User: The target is a type II toxin-antitoxin system RelE/ParE family toxin from Oribacterium parvum.

Target sequence: MTSNYQYNFTKKVETDLDEILSYISIELSNPDAAASFLKDLQAVLASICSVPKIGRIVDNEFLPNREIRKSLVGNYVLYYLPDIKEKRIYVLRILYGRRNLDELVREINHF

Starting nanobody, numbered sequentially: DVQLVESGGGLVQPGGSLRLSCAASESNFGSYPYAWYRQGPGEQRELVAVILTNGVKIYADSVKGRFTISRDNAKNMVYLLMSNLRPEDTAVYYCNRVGRKPWGQGTQVTVSS

This is the structural model for those sequences.
């Protein structure tokens, strides 16, 4: 199987998820929507692992790596980087809509 | 690397109860959300329940009101109390941090007369 990719979460993404799920469950008083979000996230990750280039390329002049891609999970954007050699999907962040692209740019350019 | 060991599965009759346990071998257990998943024969792995770092619990519709997830941060344990079990709950149950990590062996739950 040439498209059997595996994804990796960093600690930052685990924190993103904890915060997103807590927000939906508590602030929005909607634990059913939090469960739906997780189900949708798993489906999106499965699709990405099957077809690594399914997400659209992030077109931002301040990003040094033009291979960073995005996919939607509800109102959130999952940013990821496929590694063809290692057959891995590096999940970089899960951020609300269009709000936090600056945060992603700073994180990637933090060297 | 996280090592997770699931236990407590078995054969039960419909309407019965089981408590599943998950022992996590990591120094920062309290800093992670945990989940139980299950996979029936020929099916995709599906989410059952999540417990967040702040104790918030999230359940799949299919188990809501019947299953209870809990955690003991002092013992690095996650639990799933299953009650009023149905044949469709038959699956291998897995514990993991929320997200994709190496899966353990799981624990088999079989609900049959």
């Amino acid at each position: 199987m040439t498209s059997n990719y595996q994804y990796n979460f960093t600690k930052k993404v685990e924190t993103d998820l904890d915060e997103i799920l807590s927000y939906i469950s508590i602030e929005l008083s909607n634990p059913d929507a939090a469960a739906s979000f997780l189900k949708d996230l798993q489906a999106v990750l499965a699709s990405i692992c099957s077809v690594p280039k399914i997400g659209r390329i992030v077109d931002n002049e301040f990003l040094p790596n033009r291979e960073i891609r995005k996919s939607l999970v509800g109102n959130y954007v999952l940013y990821y980087l496929p590694d063809i050699k290692e057959k891995r999907i590096y999940v970089l962040r899960i951020l609300y809509g269009r709000r936090n692209l600056d945060e992603l740019v700073r994180e990637i350019n933090h060297f | 690397d996280v090592q997770l060991v699931e236990s407590g599965g078995g054969l039960v009759q419909p309407g019965g109860s089981l408590r599943l346990s998950c022992a996590a071998s990591e120094s920062n257990f309290g800093s992670y959300p945990y989940a139980w998943y299950r996979q029936g024969p020929g099916e995709q792995r599906e989410l059952v329940a999540v417990i967040l770092t702040n104790g918030v619990k999230i359940y799949a519709d299919s188990v809501k009101g019947r299953f209870t997830i809990s955690r003991d941060n002092a013992k690095n344990m996650v639990y799933l109390l299953m009650s009023n079990l149905r044949p469709e709950d038959t699956a291998v149950y897995y514990c993991n941090r929320v997200g994709r990590k190496p899966w353990g062996q799981g624990t088999q739950v079989t609900v049959s007369s």

Expert: All structures and effects on binding here are a prediction model's presumably reasonable guesses, not measurements.

User: What happens with Tyr32 to Val in the binder's CDR1 and Leu52 to Lys in CDR2?

Expert: Predicted binding is greatly reduced, and the model cannot place the binder reliably. Tyr32 originally rests against the target's Lys11 and Glu14, and Leu52 against its Leu21 and Ser22. Valine has less reach and lysine brings charge to a partly nonpolar patch, so either could be responsible.

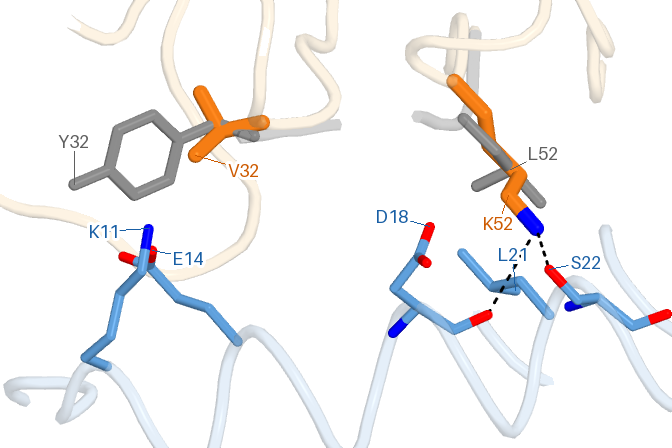
Tyr32 to Val and Leu52 to Lys near target Lys11, Glu14, Leu21 and Ser22, with old side chains gray, new ones orange and target residues blue. Throughout, dashed lines are the polar contacts of just the one model drawn; some don't hold up in repeat predictions, and the text doesn't count them.

User: What about Leu52 to Phe alone?

Expert: This is a much poorer predicted binder than the start, with no dependable pose. Phenylalanine is hydrophobic too, but its rigid ring may not fit where leucine meets the target helix at Leu21 and Ser22.

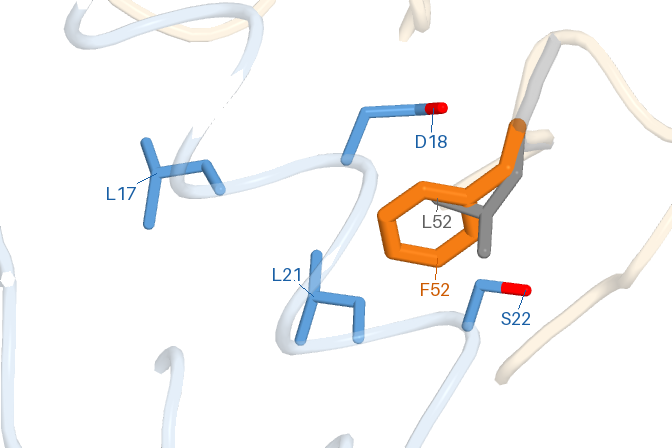
Leu52 to Phe, overlaid on the earlier pose, near target Asp18, Leu21 and Ser22.

User: And Leu52 to Ile?

Expert: That is expected to hurt. Isoleucine still meets the target's Leu21 and Ser22, but the binder's Tyr32 loses contact with target Lys11. Branching nearer the backbone may shift how the binder sits. The start remains the current lead.

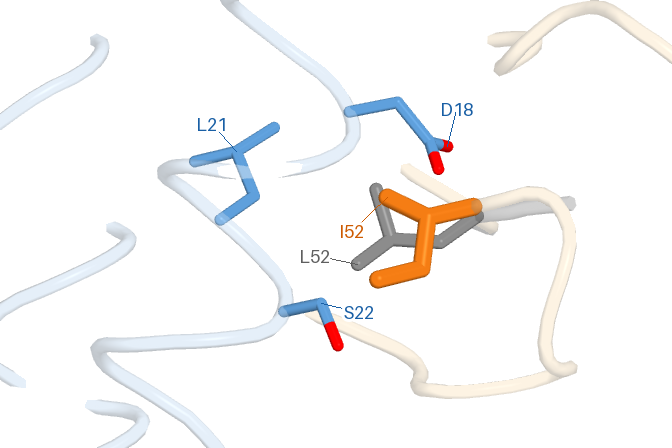
Leu52 to Ile near target Asp18, Leu21 and Ser22.

User: How does Arg97 to Lys in CDR3 fare?

Expert: It is less likely to bind, by the model. Lysine keeps arginine's salt bridge to target Glu14 and also lies against that residue, while the binder's Tyr32 again leaves target Lys11. Charge alone seems insufficient, so arginine's length or broad tip may matter.

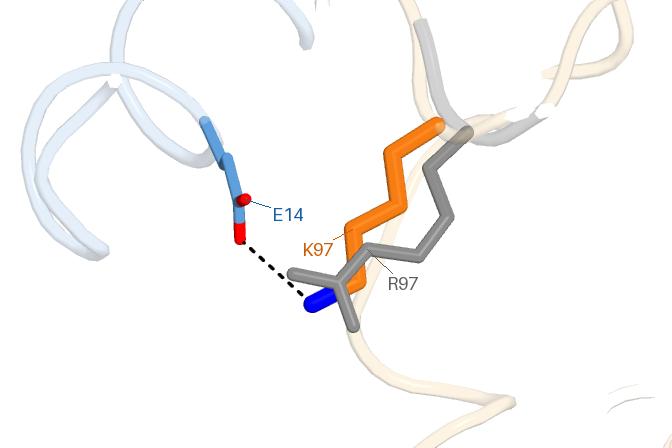
Arg97 to Lys beside target Glu14.

User: What does Thr53 to Ala in CDR2 do?

Expert: Predicted binding drops sharply, leaving the pose uncertain. Thr53 nestles against target Asp18 and hydrogen-bonds to it through both backbone and side chain. Alanine lacks the hydroxyl, which probably anchors this loop.

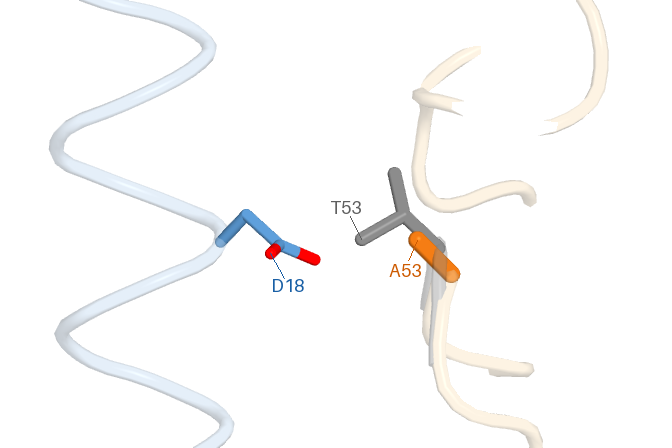
Thr53 to Ala beside target Asp18.

User: Suppose we combine Asn28 to Thr in CDR1 with Arg100 to Gln in CDR3?

Expert: This design is a better predicted binder and becomes the current lead. Neither residue at 28 makes lasting contact. Arg100 only grazes the target strand at Tyr7 and Phe9, whereas glutamine settles against Phe9 and hydrogen-bonds to target Glu14. The binder's Val98 gains target Leu38, while its Val50 and Ile58 lose Leu38 and Leu21, respectively. Glutamine's neutral amide may suit this partly aromatic site, though neither substitution is tested alone.

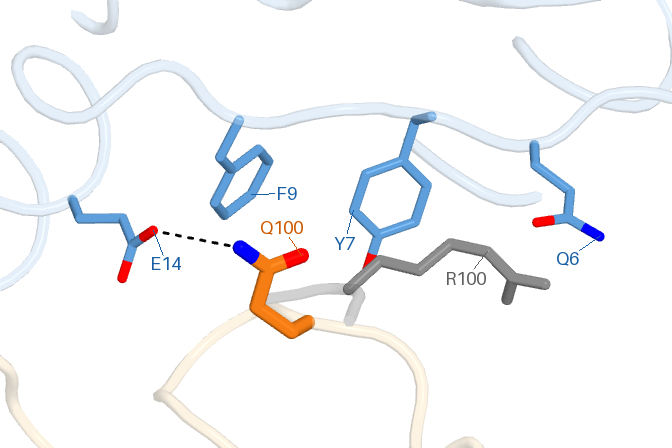
Arg100 to Gln near target Tyr7, Phe9 and Glu14.

User: What comes of Pro33 to Ile in CDR1 with Asn54 to Gly in CDR2?

Expert: Predicted binding is improved, and both join the current lead. Proline contacts target Asp18, and isoleucine extends this to the nonpolar Leu17. Glycine gives up asparagine's hydrogen bond to target Ser22. The binder's Val50 and Ile58 recover their lost contacts, and its Val98 trades Leu38 for a backbone hydrogen bond to target Tyr7. Better hydrophobic coverage, a more flexible loop or both could explain the gain.

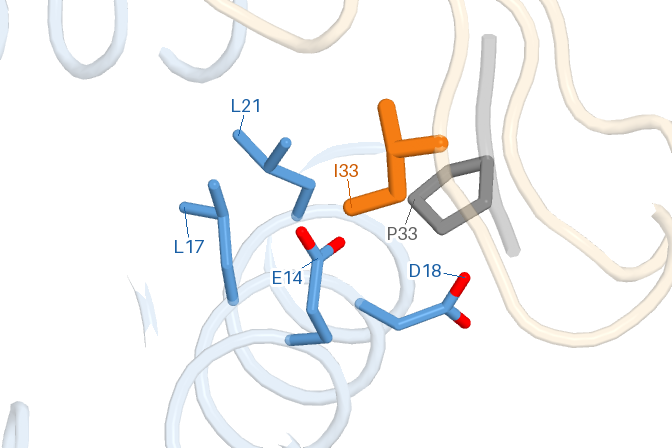
Pro33 to Ile near target Glu14, Leu17, Asp18 and Leu21.

User: How about Ile58 to Ser in CDR2?

Expert: By the model, it is far less likely to bind, and no trustworthy pose emerges. Ile58 covers the target's Leu21, Ala34, Ala35 and Leu38. Small, polar serine would presumably leave that hydrophobic patch poorly filled.

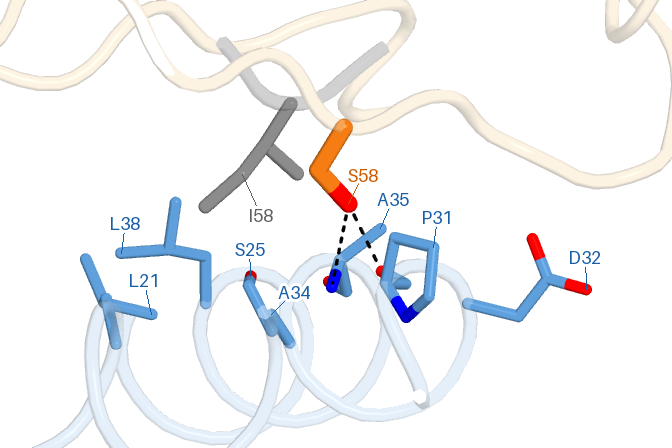
Ile58 to Ser near target Leu21, Ala34, Ala35 and Leu38.

User: And Val50 to Arg in CDR2 with Gln100 to Lys?

Expert: The pair is expected to hurt badly, with the binder's placement unresolved. In the current lead, Val50 touches target Leu38, while Gln100 lies along target Tyr7, Asn8 and Phe9, hydrogen-bonding to Phe9's backbone and to Glu14. Arginine would put a bulky charge against leucine, and lysine cannot reproduce an amide's bonding. Their effects cannot be separated.

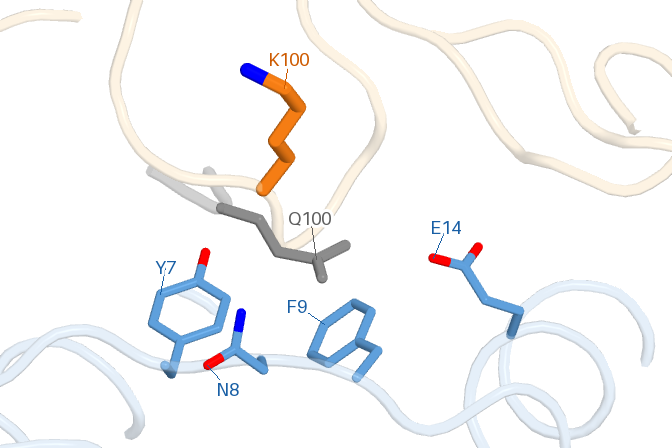
Gln100 to Lys, overlaid on the earlier pose, near target Tyr7, Asn8, Phe9 and Glu14.

User: What is the effect of Val98 to Leu in CDR3?

Expert: It is expected to help, and is carried into the current lead. Leucine keeps valine's backbone hydrogen bond to target Tyr7 and its contact with Phe9, loses Leu17, and adds a backbone hydrogen bond to Gln42. The binder's Ile33 also gains one to target Glu14. Since the new bonds involve backbone, leucine may work by seating the loops better.

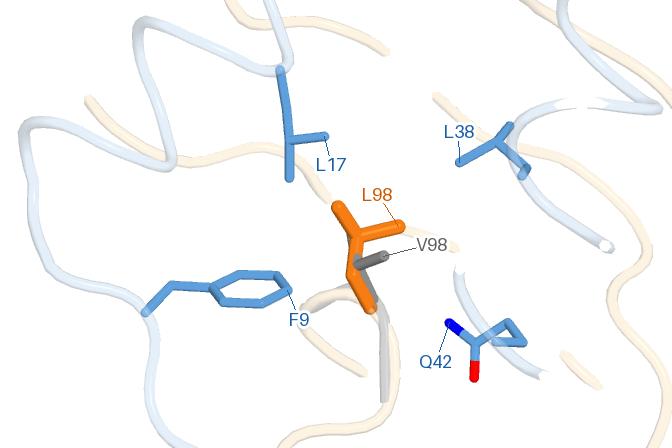
Val98 to Leu near target Phe9, Leu17, Leu38 and Gln42.

User: What if Tyr32 to His accompanies Ile33 to Thr?

Expert: The result is a poorer predicted binder. Histidine only brushes target Glu14, where tyrosine sits firmly. Threonine retains the backbone bond to Glu14 but loses isoleucine's contacts with target Leu17 and Asp18. The binder's Leu52 picks up Asp18, while its Ser31 loses a backbone hydrogen bond to target Lys11. Thinner coverage of this helix is a plausible cause.

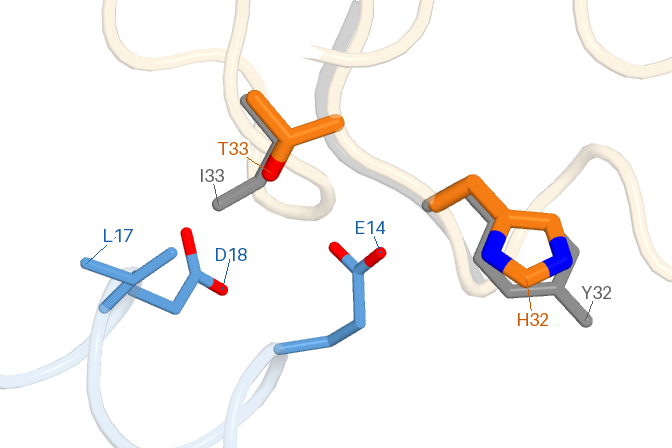
Tyr32 to His and Ile33 to Thr near target Glu14, Leu17 and Asp18.

User: How do Tyr32 to Thr and Leu98 to Phe do together?

Expert: They reduce predicted binding. Threonine hardly reaches target Glu14, and binder Ser31 loses its bond to Lys11. Phenylalanine keeps target Tyr7 and Phe9 and spreads onto Leu38, Leu41 and Gln42, but forfeits the backbone bond to Gln42. Binder Leu47 also reaches Gln42. The added contact apparently fails to offset the losses.

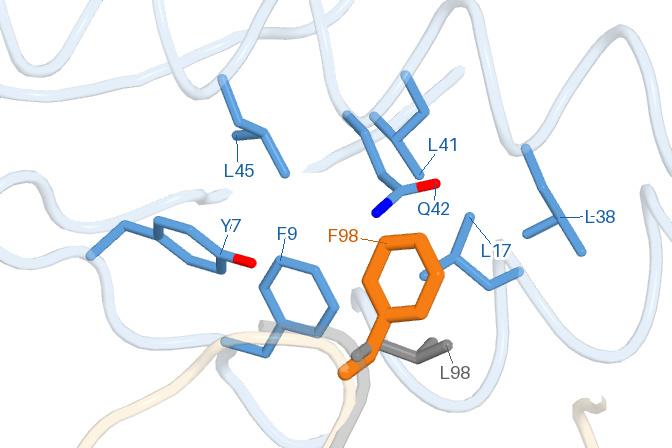
Leu98 to Phe near target Phe9, Leu38, Leu41 and Gln42.

User: What about Ile33 to Arg with Leu52 to Lys?

Expert: This design is much less likely to bind, by the model. Arginine forms a salt bridge with target Glu14 but abandons isoleucine's contact with Leu17. Lysine stays against target Leu21 and Ser22, hydrogen-bonds to Ser22 and forms a salt bridge with Asp18. However, binder Thr53 loses both hydrogen bonds to Asp18, and Ser31 its bond to Lys11. The new charge pairs may come at the expense of a more valuable anchor.

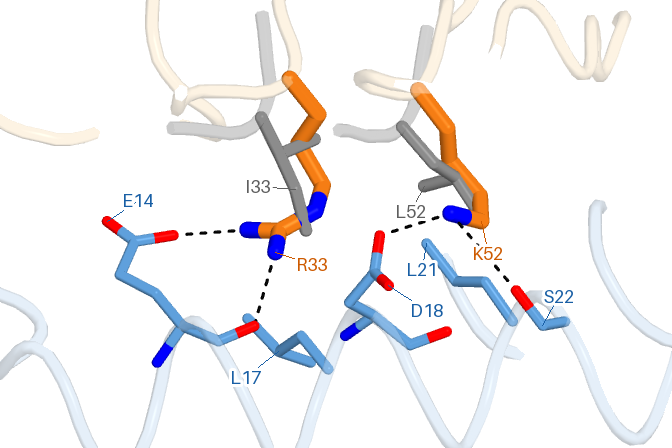
Ile33 to Arg and Leu52 to Lys near target Glu14, Leu17, Asp18, Leu21 and Ser22.

User: And Tyr32 to His with Lys57 to Pro in CDR2?

Expert: Predicted binding is essentially unchanged, so the current lead stays. Histidine here keeps tyrosine's contact with target Glu14 and adds a hydrogen bond, though binder Ser31 loses its bond to Lys11. Lys57 has no stable partner, and proline just skims target Ser25. Histidine thus seems tolerable in this setting, hinting that Thr33 contributes to the earlier histidine design's decline.

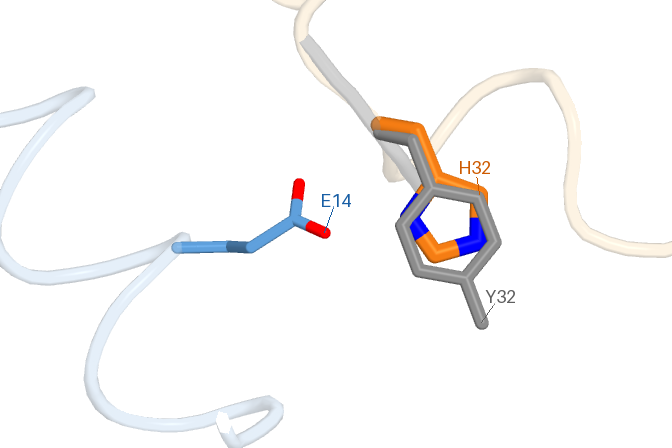
Tyr32 to His beside target Glu14.

User: Where does Thr53 to Arg with Gly99 to Ile in CDR3 take us?

Expert: To a far poorer predicted binder. Arginine keeps the backbone bond to target Asp18, replaces the hydroxyl's bond with a salt bridge and reaches target Thr15. Isoleucine touches target Phe9 but loses glycine's backbone bond to Tyr7. Binder Leu98 also leaves Tyr7 and Phe9 while gaining Leu38, and Ser31 loses its bond to Lys11. CDR3 seems pried off the target strand, though either substitution could contribute.

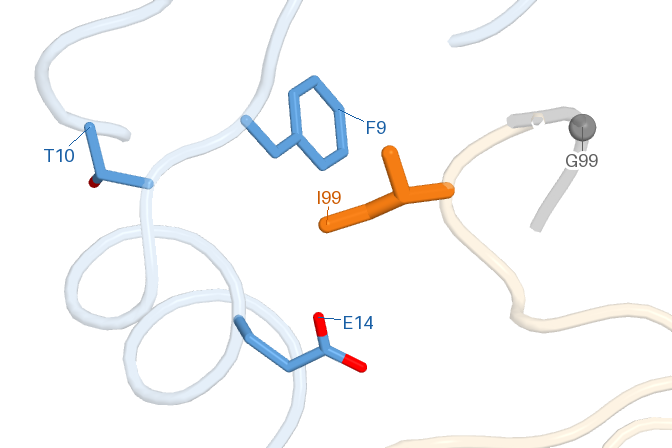
Gly99 to Ile, with the old binder overlaid on the new pose, near target Phe9, Thr10 and Glu14.

User: What do Val50 to Trp and Leu98 to Tyr give?

Expert: A large fall in predicted binding. Tryptophan extends valine's contact with target Leu38 to Leu17 and Leu21. Tyrosine lies against target Tyr7, Phe9 and Glu14 but lacks leucine's backbone bond to Gln42. Meanwhile, the binder's Ile33, Leu52 and Thr53 lose close contact with Leu17, Ser22 and Asp18, respectively. The added bulk may wedge these neighbors away from the helix.

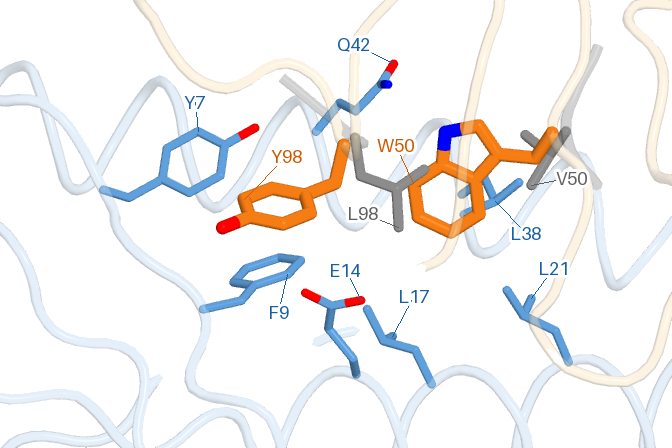
Val50 to Trp and Leu98 to Tyr near target Tyr7, Phe9, Leu17, Leu21 and Leu38.

User: How does Gly99 to Asn fare alone?

Expert: It is expected to hurt. Asparagine preserves glycine's backbone bond to target Tyr7, adds a side-chain bond to it and touches Gln42, while binder Ile58 loses target Leu38. The local contacts don't explain the decline, though the loop may prefer glycine's backbone freedom.

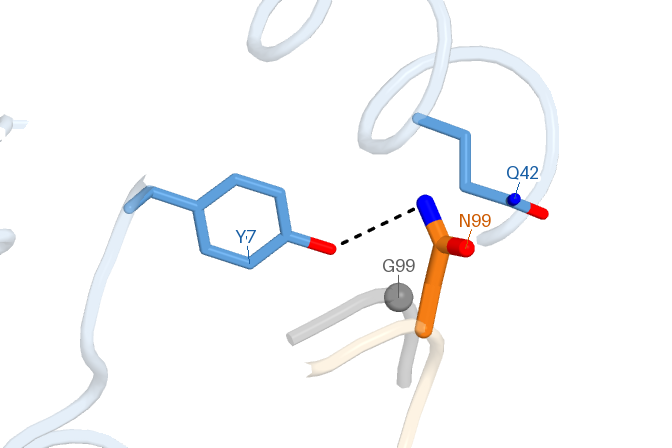
Gly99 to Asn near target Tyr7 and Gln42.

User: Which design is best overall, and what does this target want?

Expert: The best carries Asn28 to Thr, Pro33 to Ile, Asn54 to Gly, Val98 to Leu and Arg100 to Gln. It is a far better predicted binder than the start, with a confidently modelled interface.

Final sequence: DVQLVESGGGLVQPGGSLRLSCAASESTFGSYIYAWYRQGPGEQRELVAVILTGGVKIYADSVKGRFTISRDNAKNMVYLLMSNLRPEDTAVYYCNRLGQKPWGQGTQVTVSS

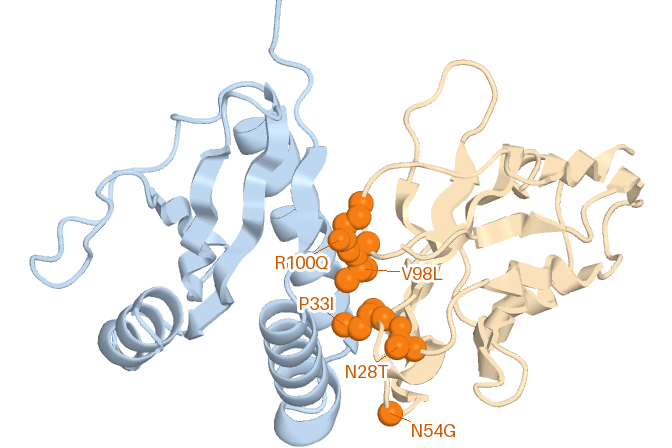
The final complex, with the target pale blue, the binder pale orange and side chains that differ from the start as orange spheres.

The predictions favor medium-sized aliphatic side chains over the target's helices: Ile33 at Leu17, Val50 at Leu38, Leu52 at Leu21, and Ile58 across Leu21, Ala34, Ala35 and Leu38. For the target's acidic residues, they favor Thr53's hydroxyl at Asp18, and Arg97 plus a ring at binder position 32 at Glu14. Along the target strand from Tyr7 to Phe9, they favor Leu98, a flexible Gly99 and Gln100's neutral amide, all hydrogen-bonded to it.

They argue against shrinking binder residues 53 or 58, replacing Leu52 even with its isomer, and adding a side chain at 99. Designs with aromatics at 50, 52 or 98, or new positive charges within the interface, also fare worse, though mostly as paired substitutions. Extra contacts and salt bridges are not expected to help when they displace the existing fit.